Reading a nanobody interface on an MmcQ/YjbR family protein

The surface this nanobody covers is largely helical, a mix of greasy, polar and charged side chains on an MmcQ/YjbR family DNA-binding protein from a Candidatus Saccharibacteria bacterium. All structures and changes in binding here come from computation, not from the lab.

The target sequence is MTRQEIDKFLMNLPGVWLDYPFEEGVAVYRFGEPDGKMIAIVQDNSKPLKVSLRCDPLLAKNLRQKFETVLPGENLDKKRWNTVLCSGQLSKDEVFDLARHSYQLALDG

The starting nanobody is QVQLQESGGGLVQAGGSLRLSCAVSGITSIVDIYYWYRQAPGKQRELVAIIFIFGPPSYADSAKGRFTISRDNTKNTVYLQMDNLKPEDTAVYYCNAFVNGQSYWGQGTQVTVSS

Predicted structure:
């Protein structure tokens, strides 16, 4: 999965906007007002691409047990965030499923 | 208007099985995410299972190996097959559907497991 593919998917979610509060190669996708909730952090300054997503704690635990490329969220609340190494173990569509889940969590508050 | 209708609950003896269904009407696209929750009297609502369009389902530890979530996109319906039921599984079961950027809840269906 490419940086462009995940960017296009996230930017098509209603109310999502792109922020670069950190170093180059680290993009933060937010929902809502300025200072809105983070739903995704995309790091393309490493191979493979890293996509960090908000996740229900039950789902996060199950994903980490099943997939070697699903790790506790890097510098984030590890119970509620996963970092996905986009090396192909999860398909593009499966990563998009998880992004929709993160977006829903931001909507629900 | 979107409506969710749960069915398949009832009274069953321990060790028995039930299959819950939740049919979603009033939508023009497939549901993105289905959830099953349950709530026992005096307890907080808890997540039981999740199913996506493409990714594998996930289950609470209390449900693993006994419950199976599945979906039929042609009927806009999610199912929860519950096997080897225990008295601890007694609860109202709710489905939740996330579709077109919104979450919708069913009214719930009672499951009662007698010893």
């Amino acid at each position: 999965m490419t940086r462009q593919e995940i960017d296009k998917f996230l930017m098509n979610l209603p109310g999502v906007w792109l922020d670069y509060p950190f170093e180059e190669g680290v993009a933060v996708y937010r929902f809502g007002e300025p200072d809105g909730k983070m739903i995704a952090i995309v790091q393309d300054n490493s191979k493979p691409l890293k996509v960090s997503l908000r996740c229900d704690p039950l789902l996060a635990k199950n994903l980490r047990q099943k997939f070697e490329t699903v790790l506790p969220g890097e510098n984030l609340d590890k119970k509620r965030w996963n970092t996905v190494l986009c090396s192909g173990q999860l398909s593009k569509d499966e990563v998009f499923d998880l992004a929709r889940h993160s977006y829903q969590l931001a909507l629900d508050g | 208007q979107v409506q969710l209708q749960e069915s398949g609950g009832g009274l069953v003896q321990a060790g028995g099985s039930l299959r819950l269904s939740c049919a979603v009407s009033g939508i023009t696209s497939i549901v993105d995410i289905y959830y099953w929750y349950r709530q026992a009297p005096g307890k907080q609502r808890e997540l039981v299972a999740i199913i996506f369009i493409f990714g594998p389902p996930s289950y609470a530890d209390s449900a693993k190996g006994r419950f199976t979530i599945s979906r039929d996109n042609t009927k806009n319906t999610v199912y929860l097959q519950m096997d080897n039921l225990k008295p601890e599984d007694t609860a109202v079961y709710y489905c939740n559907a996330f579709v077109n950027g919104q979450s919708y809840w069913g009214q719930g269906t009672q499951v009662t497991v007698s010893s």

Residues are numbered sequentially along each chain, not by an antibody scheme. Each mutant is built from and compared with the reference, the best design so far.

The edits F54Y and G55L fall in the binder's CDR2 loop, where Phe54 rests on target Asp93 and Asp97, and both Phe54 and Gly55 hydrogen-bond to Asp97 through the backbone. Where does this mutant land relative to the reference? Above it in predicted binding, so it becomes the reference. The backbone bonds persist, Tyr54 adds target Glu94, and Leu55 lies against Glu94, Asp97 and Leu98. Leucine may fill space that glycine leaves empty, though the pairing prevents crediting either edit alone.

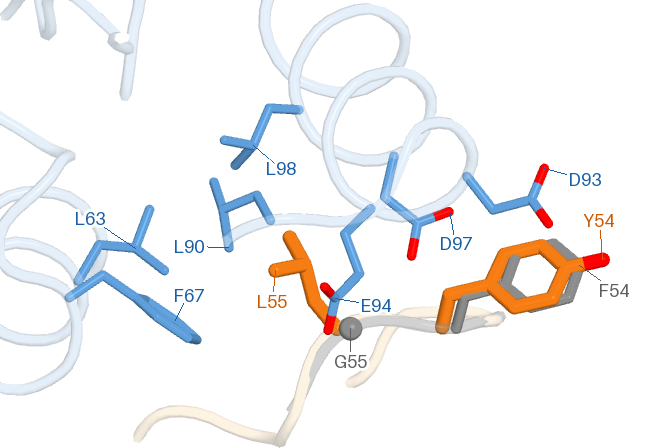
F54Y and G55L near target Asp93, Glu94, Asp97 and Leu98, with old side chains gray, new ones orange and target residues blue. Only one of the repeated predictions is pictured each time, with dashes for its possible hydrogen bonds; the discussion ignores those that don't recur across predictions.

Also in CDR2, Ile53 grazes target Asp97, while Pro56 sits against Lys66 and Phe67. Does a mutant with I53L and P56I lose affinity? No, predicted affinity is preserved, and the reference stays. Leu53 only brushes Asp97 and Arg100, and Ile56 keeps proline's partners, so similar nonpolar side chains seem to do similar jobs.

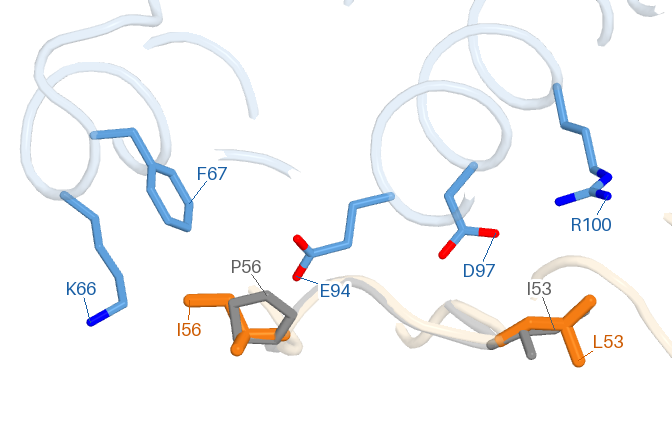
I53L and P56I with target Lys66, Phe67, Asp97 and Arg100.

Binder Ile33, in CDR1, leans on target Arg100 and His101, and binder Phe52, in CDR2, covers Leu59, Asp97 and His101. Might I33H with F52D make a weaker binder? Yes, far weaker by prediction, and the pair is dropped. The mutant cannot be placed reliably on the target. An aspartate near Asp97 could bring repulsion while giving up the ring's packing, but His33 may share the blame.

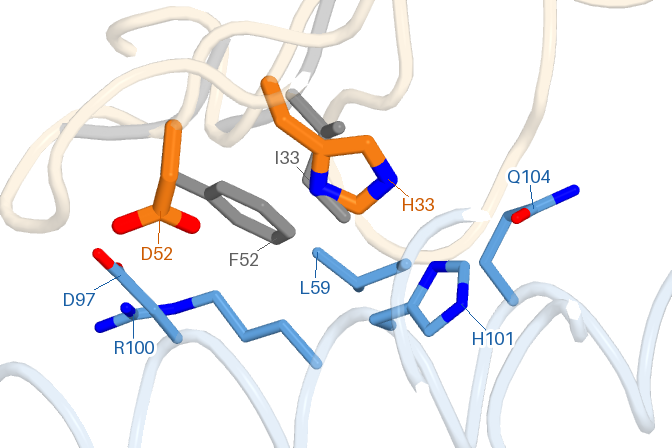
I33H and F52D laid onto the earlier design's pose, with target Leu59, Asp97, Arg100 and His101.

In CDR3, Gly101 hardly reaches target Tyr103 and Leu107. Is the G101F mutant better, worse or equivalent? It is predicted to bind better and becomes the reference. Phe101 settles against target Leu13, Pro14 and Tyr103, and binder Asn96 gains a hydrogen bond to Gln104. The ring probably helps by covering a hydrophobic patch that glycine cannot.

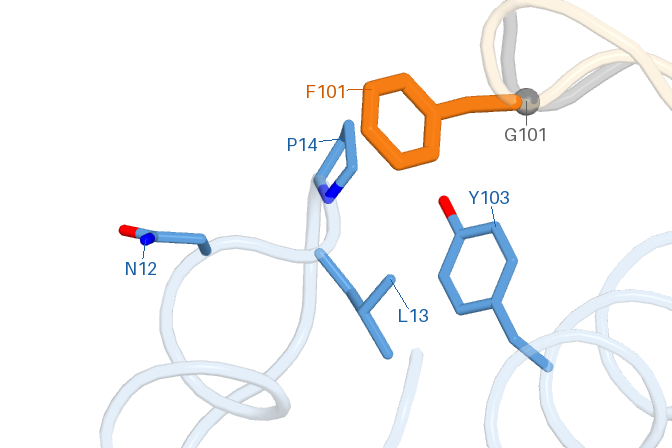
G101F beside target Leu13, Pro14 and Tyr103.

Ile50, in CDR2, touches target Leu59. If I50T were the only difference, would binding remain the same? Yes, the computed binding is about the same, and Ile50 stays. The smaller, more polar threonine has no lasting contact with the target, suggesting that this bit of packing adds little.

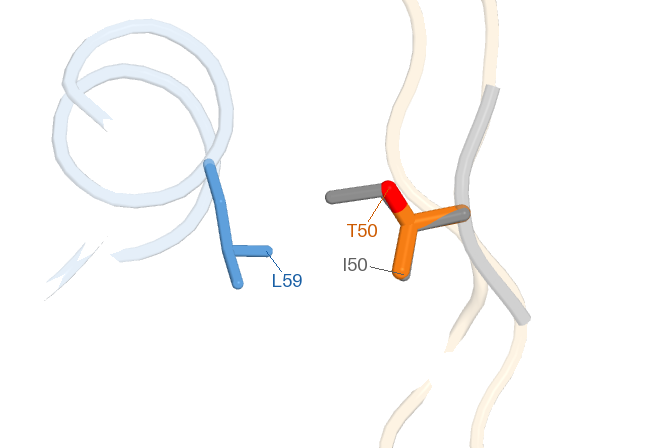
I50T near target Leu59.

Asp32, in CDR1, lies against target Arg100 and forms a salt bridge with it. Should D32R be avoided? Not necessarily; it is predicted to be neutral, and the reference is unchanged. Arg32 still rests on Arg100, now with two positive charges close together. The contacts do not explain this tolerance, though water may screen the charges.

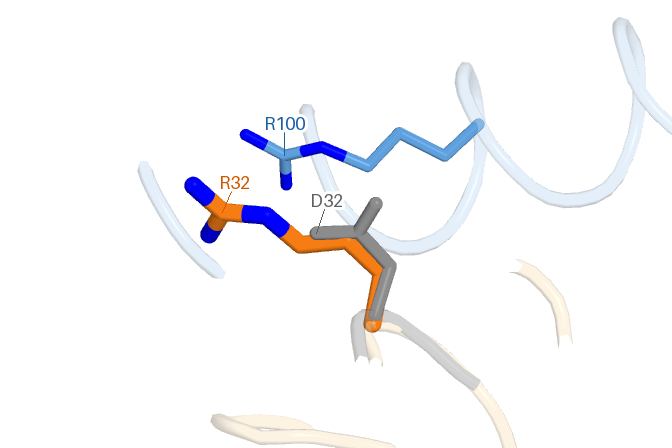
D32R beside target Arg100.

Ser58, in CDR2, sits against target Asn62. Where does the S58L mutant land? Below the reference in predicted binding, so serine stays. The leucine trades Asn62 for target Leu59, Leu63 and Lys66. Meanwhile binder Phe52 loses target Leu59, and framework Leu47 shifts from target Leu58 to Leu59. The extra bulk appears to disturb its neighbors' fit, despite making hydrophobic contacts of its own.

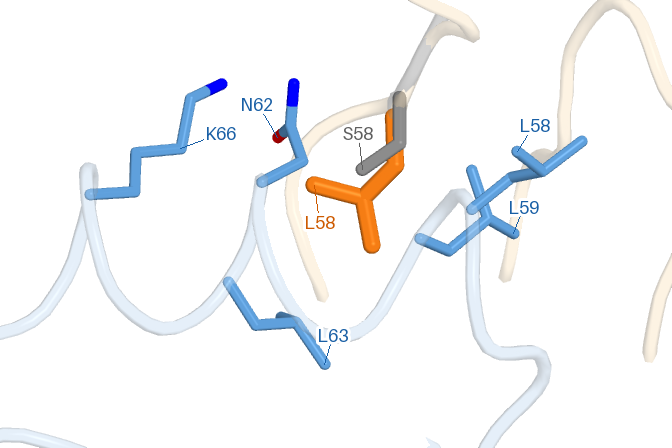
S58L among target Leu58, Leu59, Asn62, Leu63 and Lys66.

In the current reference, binder Pro56 rests on target Phe67. Does P56V cost affinity? No, modelled affinity holds level, and proline is retained. Val56 meets Lys66 as well as Phe67, and binder Leu55 picks up Leu63 and Phe67. As with isoleucine, another nonpolar side chain seems able to stand in for the proline ring.

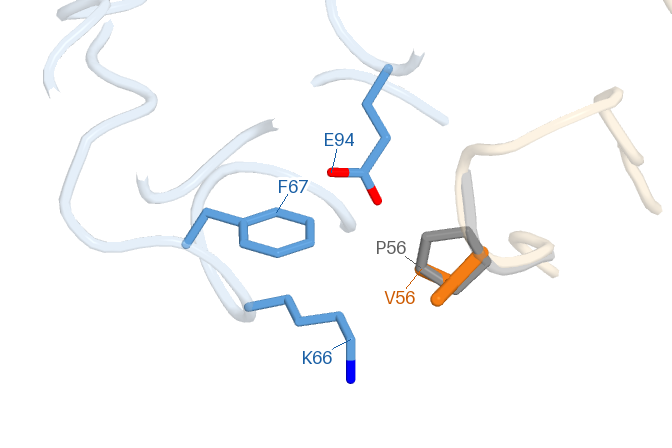
P56V with target Lys66 and Phe67.

Binder Phe52 now lies on target Leu59 and Asp97, and Pro56 on Phe67. Would F52K together with P56R weaken the binder? Yes, the predicted loss is large, and neither edit is kept. No dependable pose emerges. Both edits put positive charges where nonpolar groups pack, which could be costly, but their effects cannot be separated.

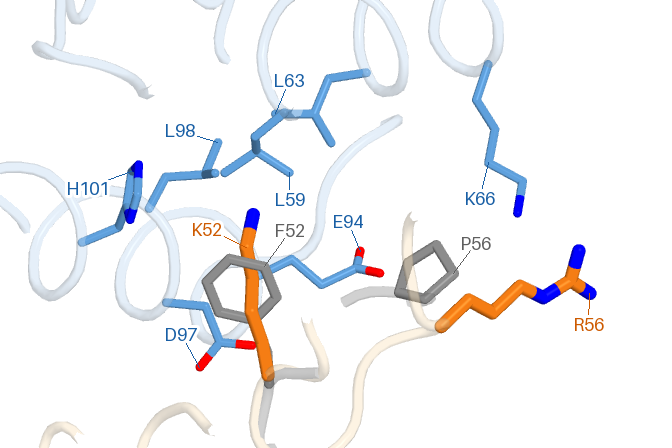
F52K and P56R laid onto the earlier design's pose, with target Leu59, Lys66, Asp97 and His101.

Phe98, in CDR3, presses against target Tyr103 and Gln104. Does F98Q give a better, worse or equivalent binder? A worse one, by prediction, so Phe98 remains. Gln98 hydrogen-bonds to Gln104 and the backbone of Arg100, but no longer covers Tyr103, and binder Tyr35 loses its bond to Gln104. The new polar bonds apparently do not repay what is lost with the ring.

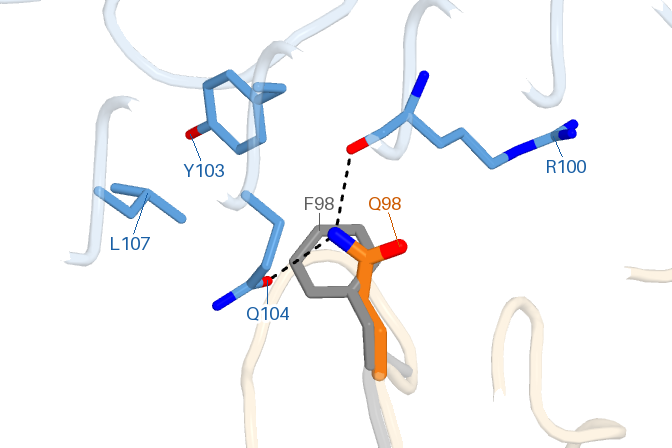
F98Q with target Arg100, Tyr103 and Gln104.

Binder Ile53 just brushes target Asp97, while Phe101 covers Leu13, Pro14 and Tyr103. With I53R and F101G as the only differences, would binding remain the same? No, it is expected to decrease, and the reference stands. Arg53 approaches the like charge of target Arg100, Gly101 leaves the patch bare, and binder Asn96 and Ser103 lose their bonds to Gln104. Undoing the earlier gain could explain the drop, though repulsion may contribute.

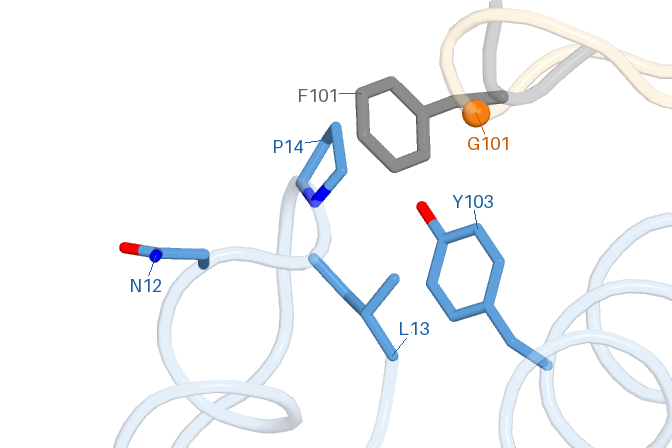
F101G near target Leu13, Pro14 and Tyr103.

Tyr35, in CDR1, packs against target His101 and Gln104 and hydrogen-bonds to both. Is Y35F an edit to avoid? Not necessarily; predicted binding is much the same, and tyrosine stays. Phe35 keeps only the packing on Gln104, and the bonds from binder Asn96 and Ser103 to that residue also vanish. These hydrogen bonds seem to add little net stability, perhaps because water can replace them.

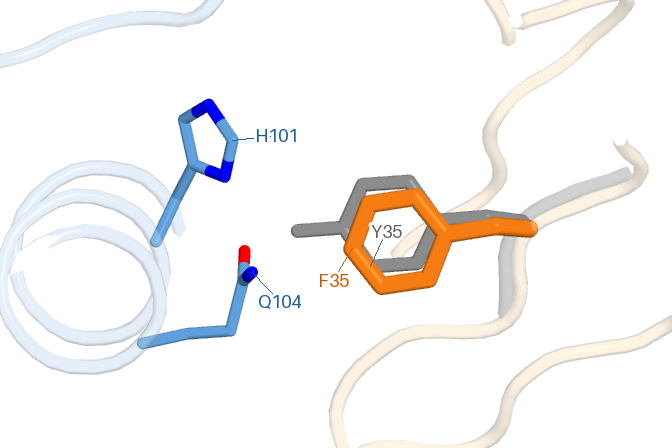
Y35F beside target His101 and Gln104.

F52V changes only the binder ring that lies on target Leu59 and Asp97. Where does this mutant land? Far below the reference in predicted binding, and it is discarded. Val52 keeps Asp97 but falls short of Leu59, and binder Pro56 loses Phe67. Since valine is nonpolar, size and shape evidently matter here, and losing the ring could also account for the aspartate and lysine mutants.

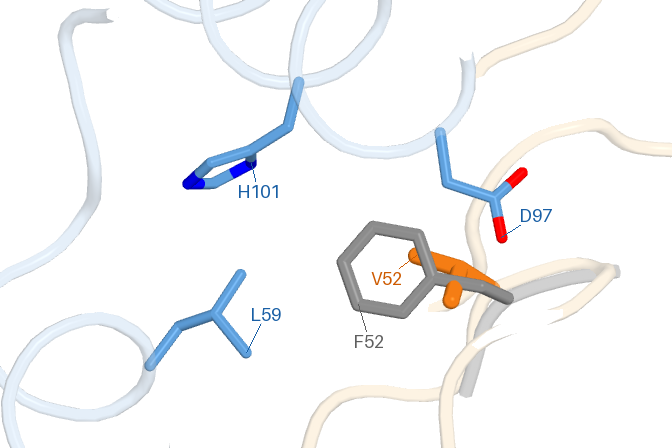
F52V with target Leu59, Asp97 and His101.

I53L and F101G replace binder Ile53, which skims target Asp97, and Phe101, which lies on Leu13, Pro14 and Tyr103. Does this mutant lose affinity? Yes, predicted affinity falls, and the pair is set aside. Leu53 scarcely meets Asp97 and Arg100, while Gly101 again uncovers the patch. Because I53L was tolerated in an earlier pair, the glycine is the likelier cause.

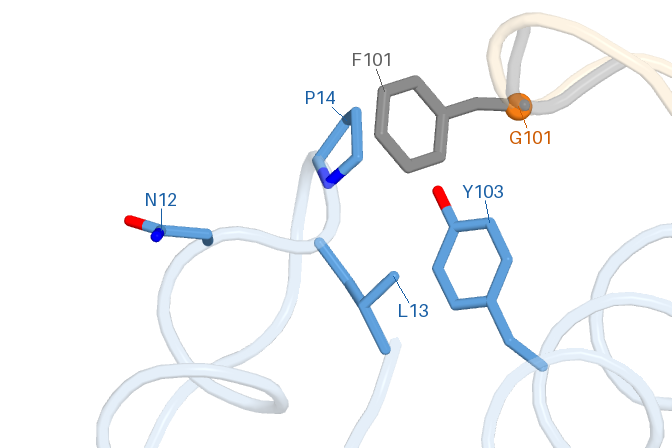
F101G with target Asn12, Leu13, Pro14 and Tyr103.

Binder Tyr54 lies along target Asp93, Glu94 and Asp97, with a backbone bond to Asp97. Might returning to phenylalanine, Y54F, make a weaker binder? Not weaker, just equivalent in the prediction, so Tyr54 stays. Phe54 keeps all those contacts. The hydroxyl looks dispensable, which points to Leu55 as the main source of the first mutant's gain.

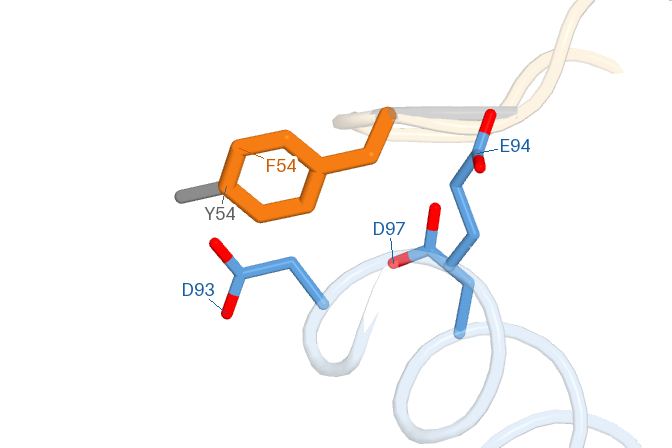
Y54F along target Asp93, Glu94 and Asp97.

Y54H and P56I alter binder Tyr54, on that same acidic stretch, and Pro56, on target Phe67. Is the result better, worse or equivalent? Equivalent, as computed, and the reference holds. His54 keeps tyrosine's contacts and adds a hydrogen bond to Asp97, while Ile56 touches Lys66 and Phe67. Position 54 seems content with various rings, and the added bond brings no evident benefit.

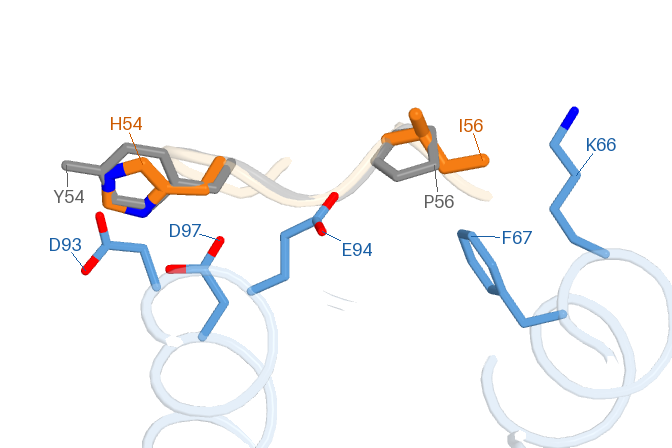
Y54H and P56I with target Lys66, Phe67, Asp93, Glu94 and Asp97.

F101M replaces the binder ring on target Leu13, Pro14 and Tyr103. With this as the only difference, would binding remain the same? Yes, it is predicted to stay about level, and Phe101 is kept. Met101 covers the same residues, so the patch seems to need hydrophobic bulk, aromatic or not.

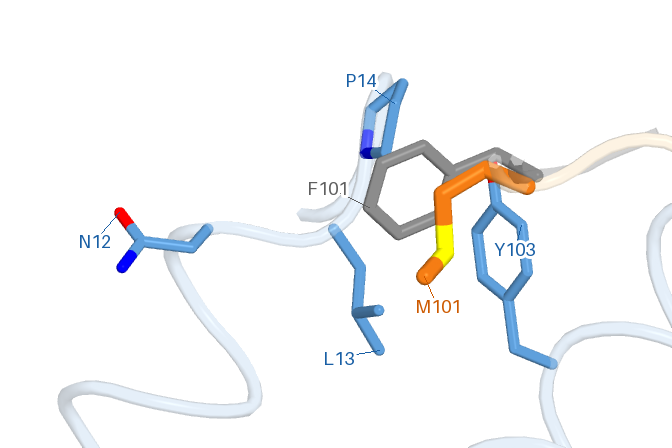
F101M against target Leu13, Pro14 and Tyr103.

The best design overall carries F54Y, G55L and G101F. It has a confidently modelled interface and is predicted to bind far better than the starting nanobody.

Its sequence is QVQLQESGGGLVQAGGSLRLSCAVSGITSIVDIYYWYRQAPGKQRELVAIIFIYLPPSYADSAKGRFTISRDNTKNTVYLQMDNLKPEDTAVYYCNAFVNFQSYWGQGTQVTVSS

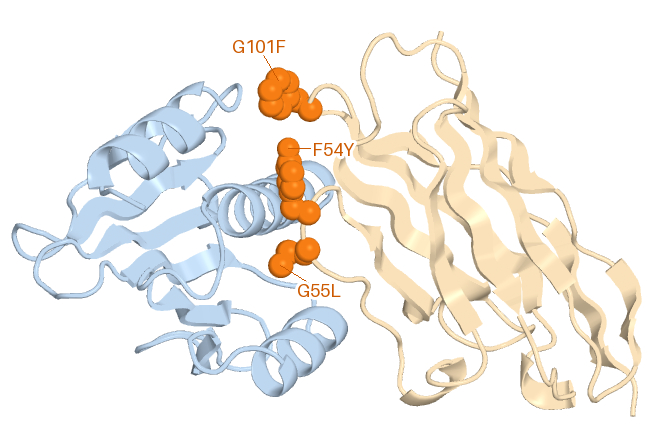
The whole final complex, with the target pale blue, the binder pale orange and side chains that differ from the start as orange spheres.

The predictions favor a binder that covers this target with well-fitted nonpolar side chains. They favor phenylalanine at binder position 52, over target Leu59 and Asp97, and at 98, over Tyr103 and Gln104. Position 101 does well with phenylalanine or methionine against Leu13, Pro14 and Tyr103. Leucine at binder 55 probably helps by reaching target Leu98, while the backbone at 54 and 55 bonds to Asp97. Small serine suits binder 58, beside target Asn62.

There is more freedom at binder position 54, which accepts several rings, and at 56, which accepts proline, valine or isoleucine. The salt bridge at 32, the hydroxyl at 35 and the packing at 50 each look dispensable. The predictions argue against a small or charged residue at 52, leucine at 58, glutamine at 98 and glycine at 101.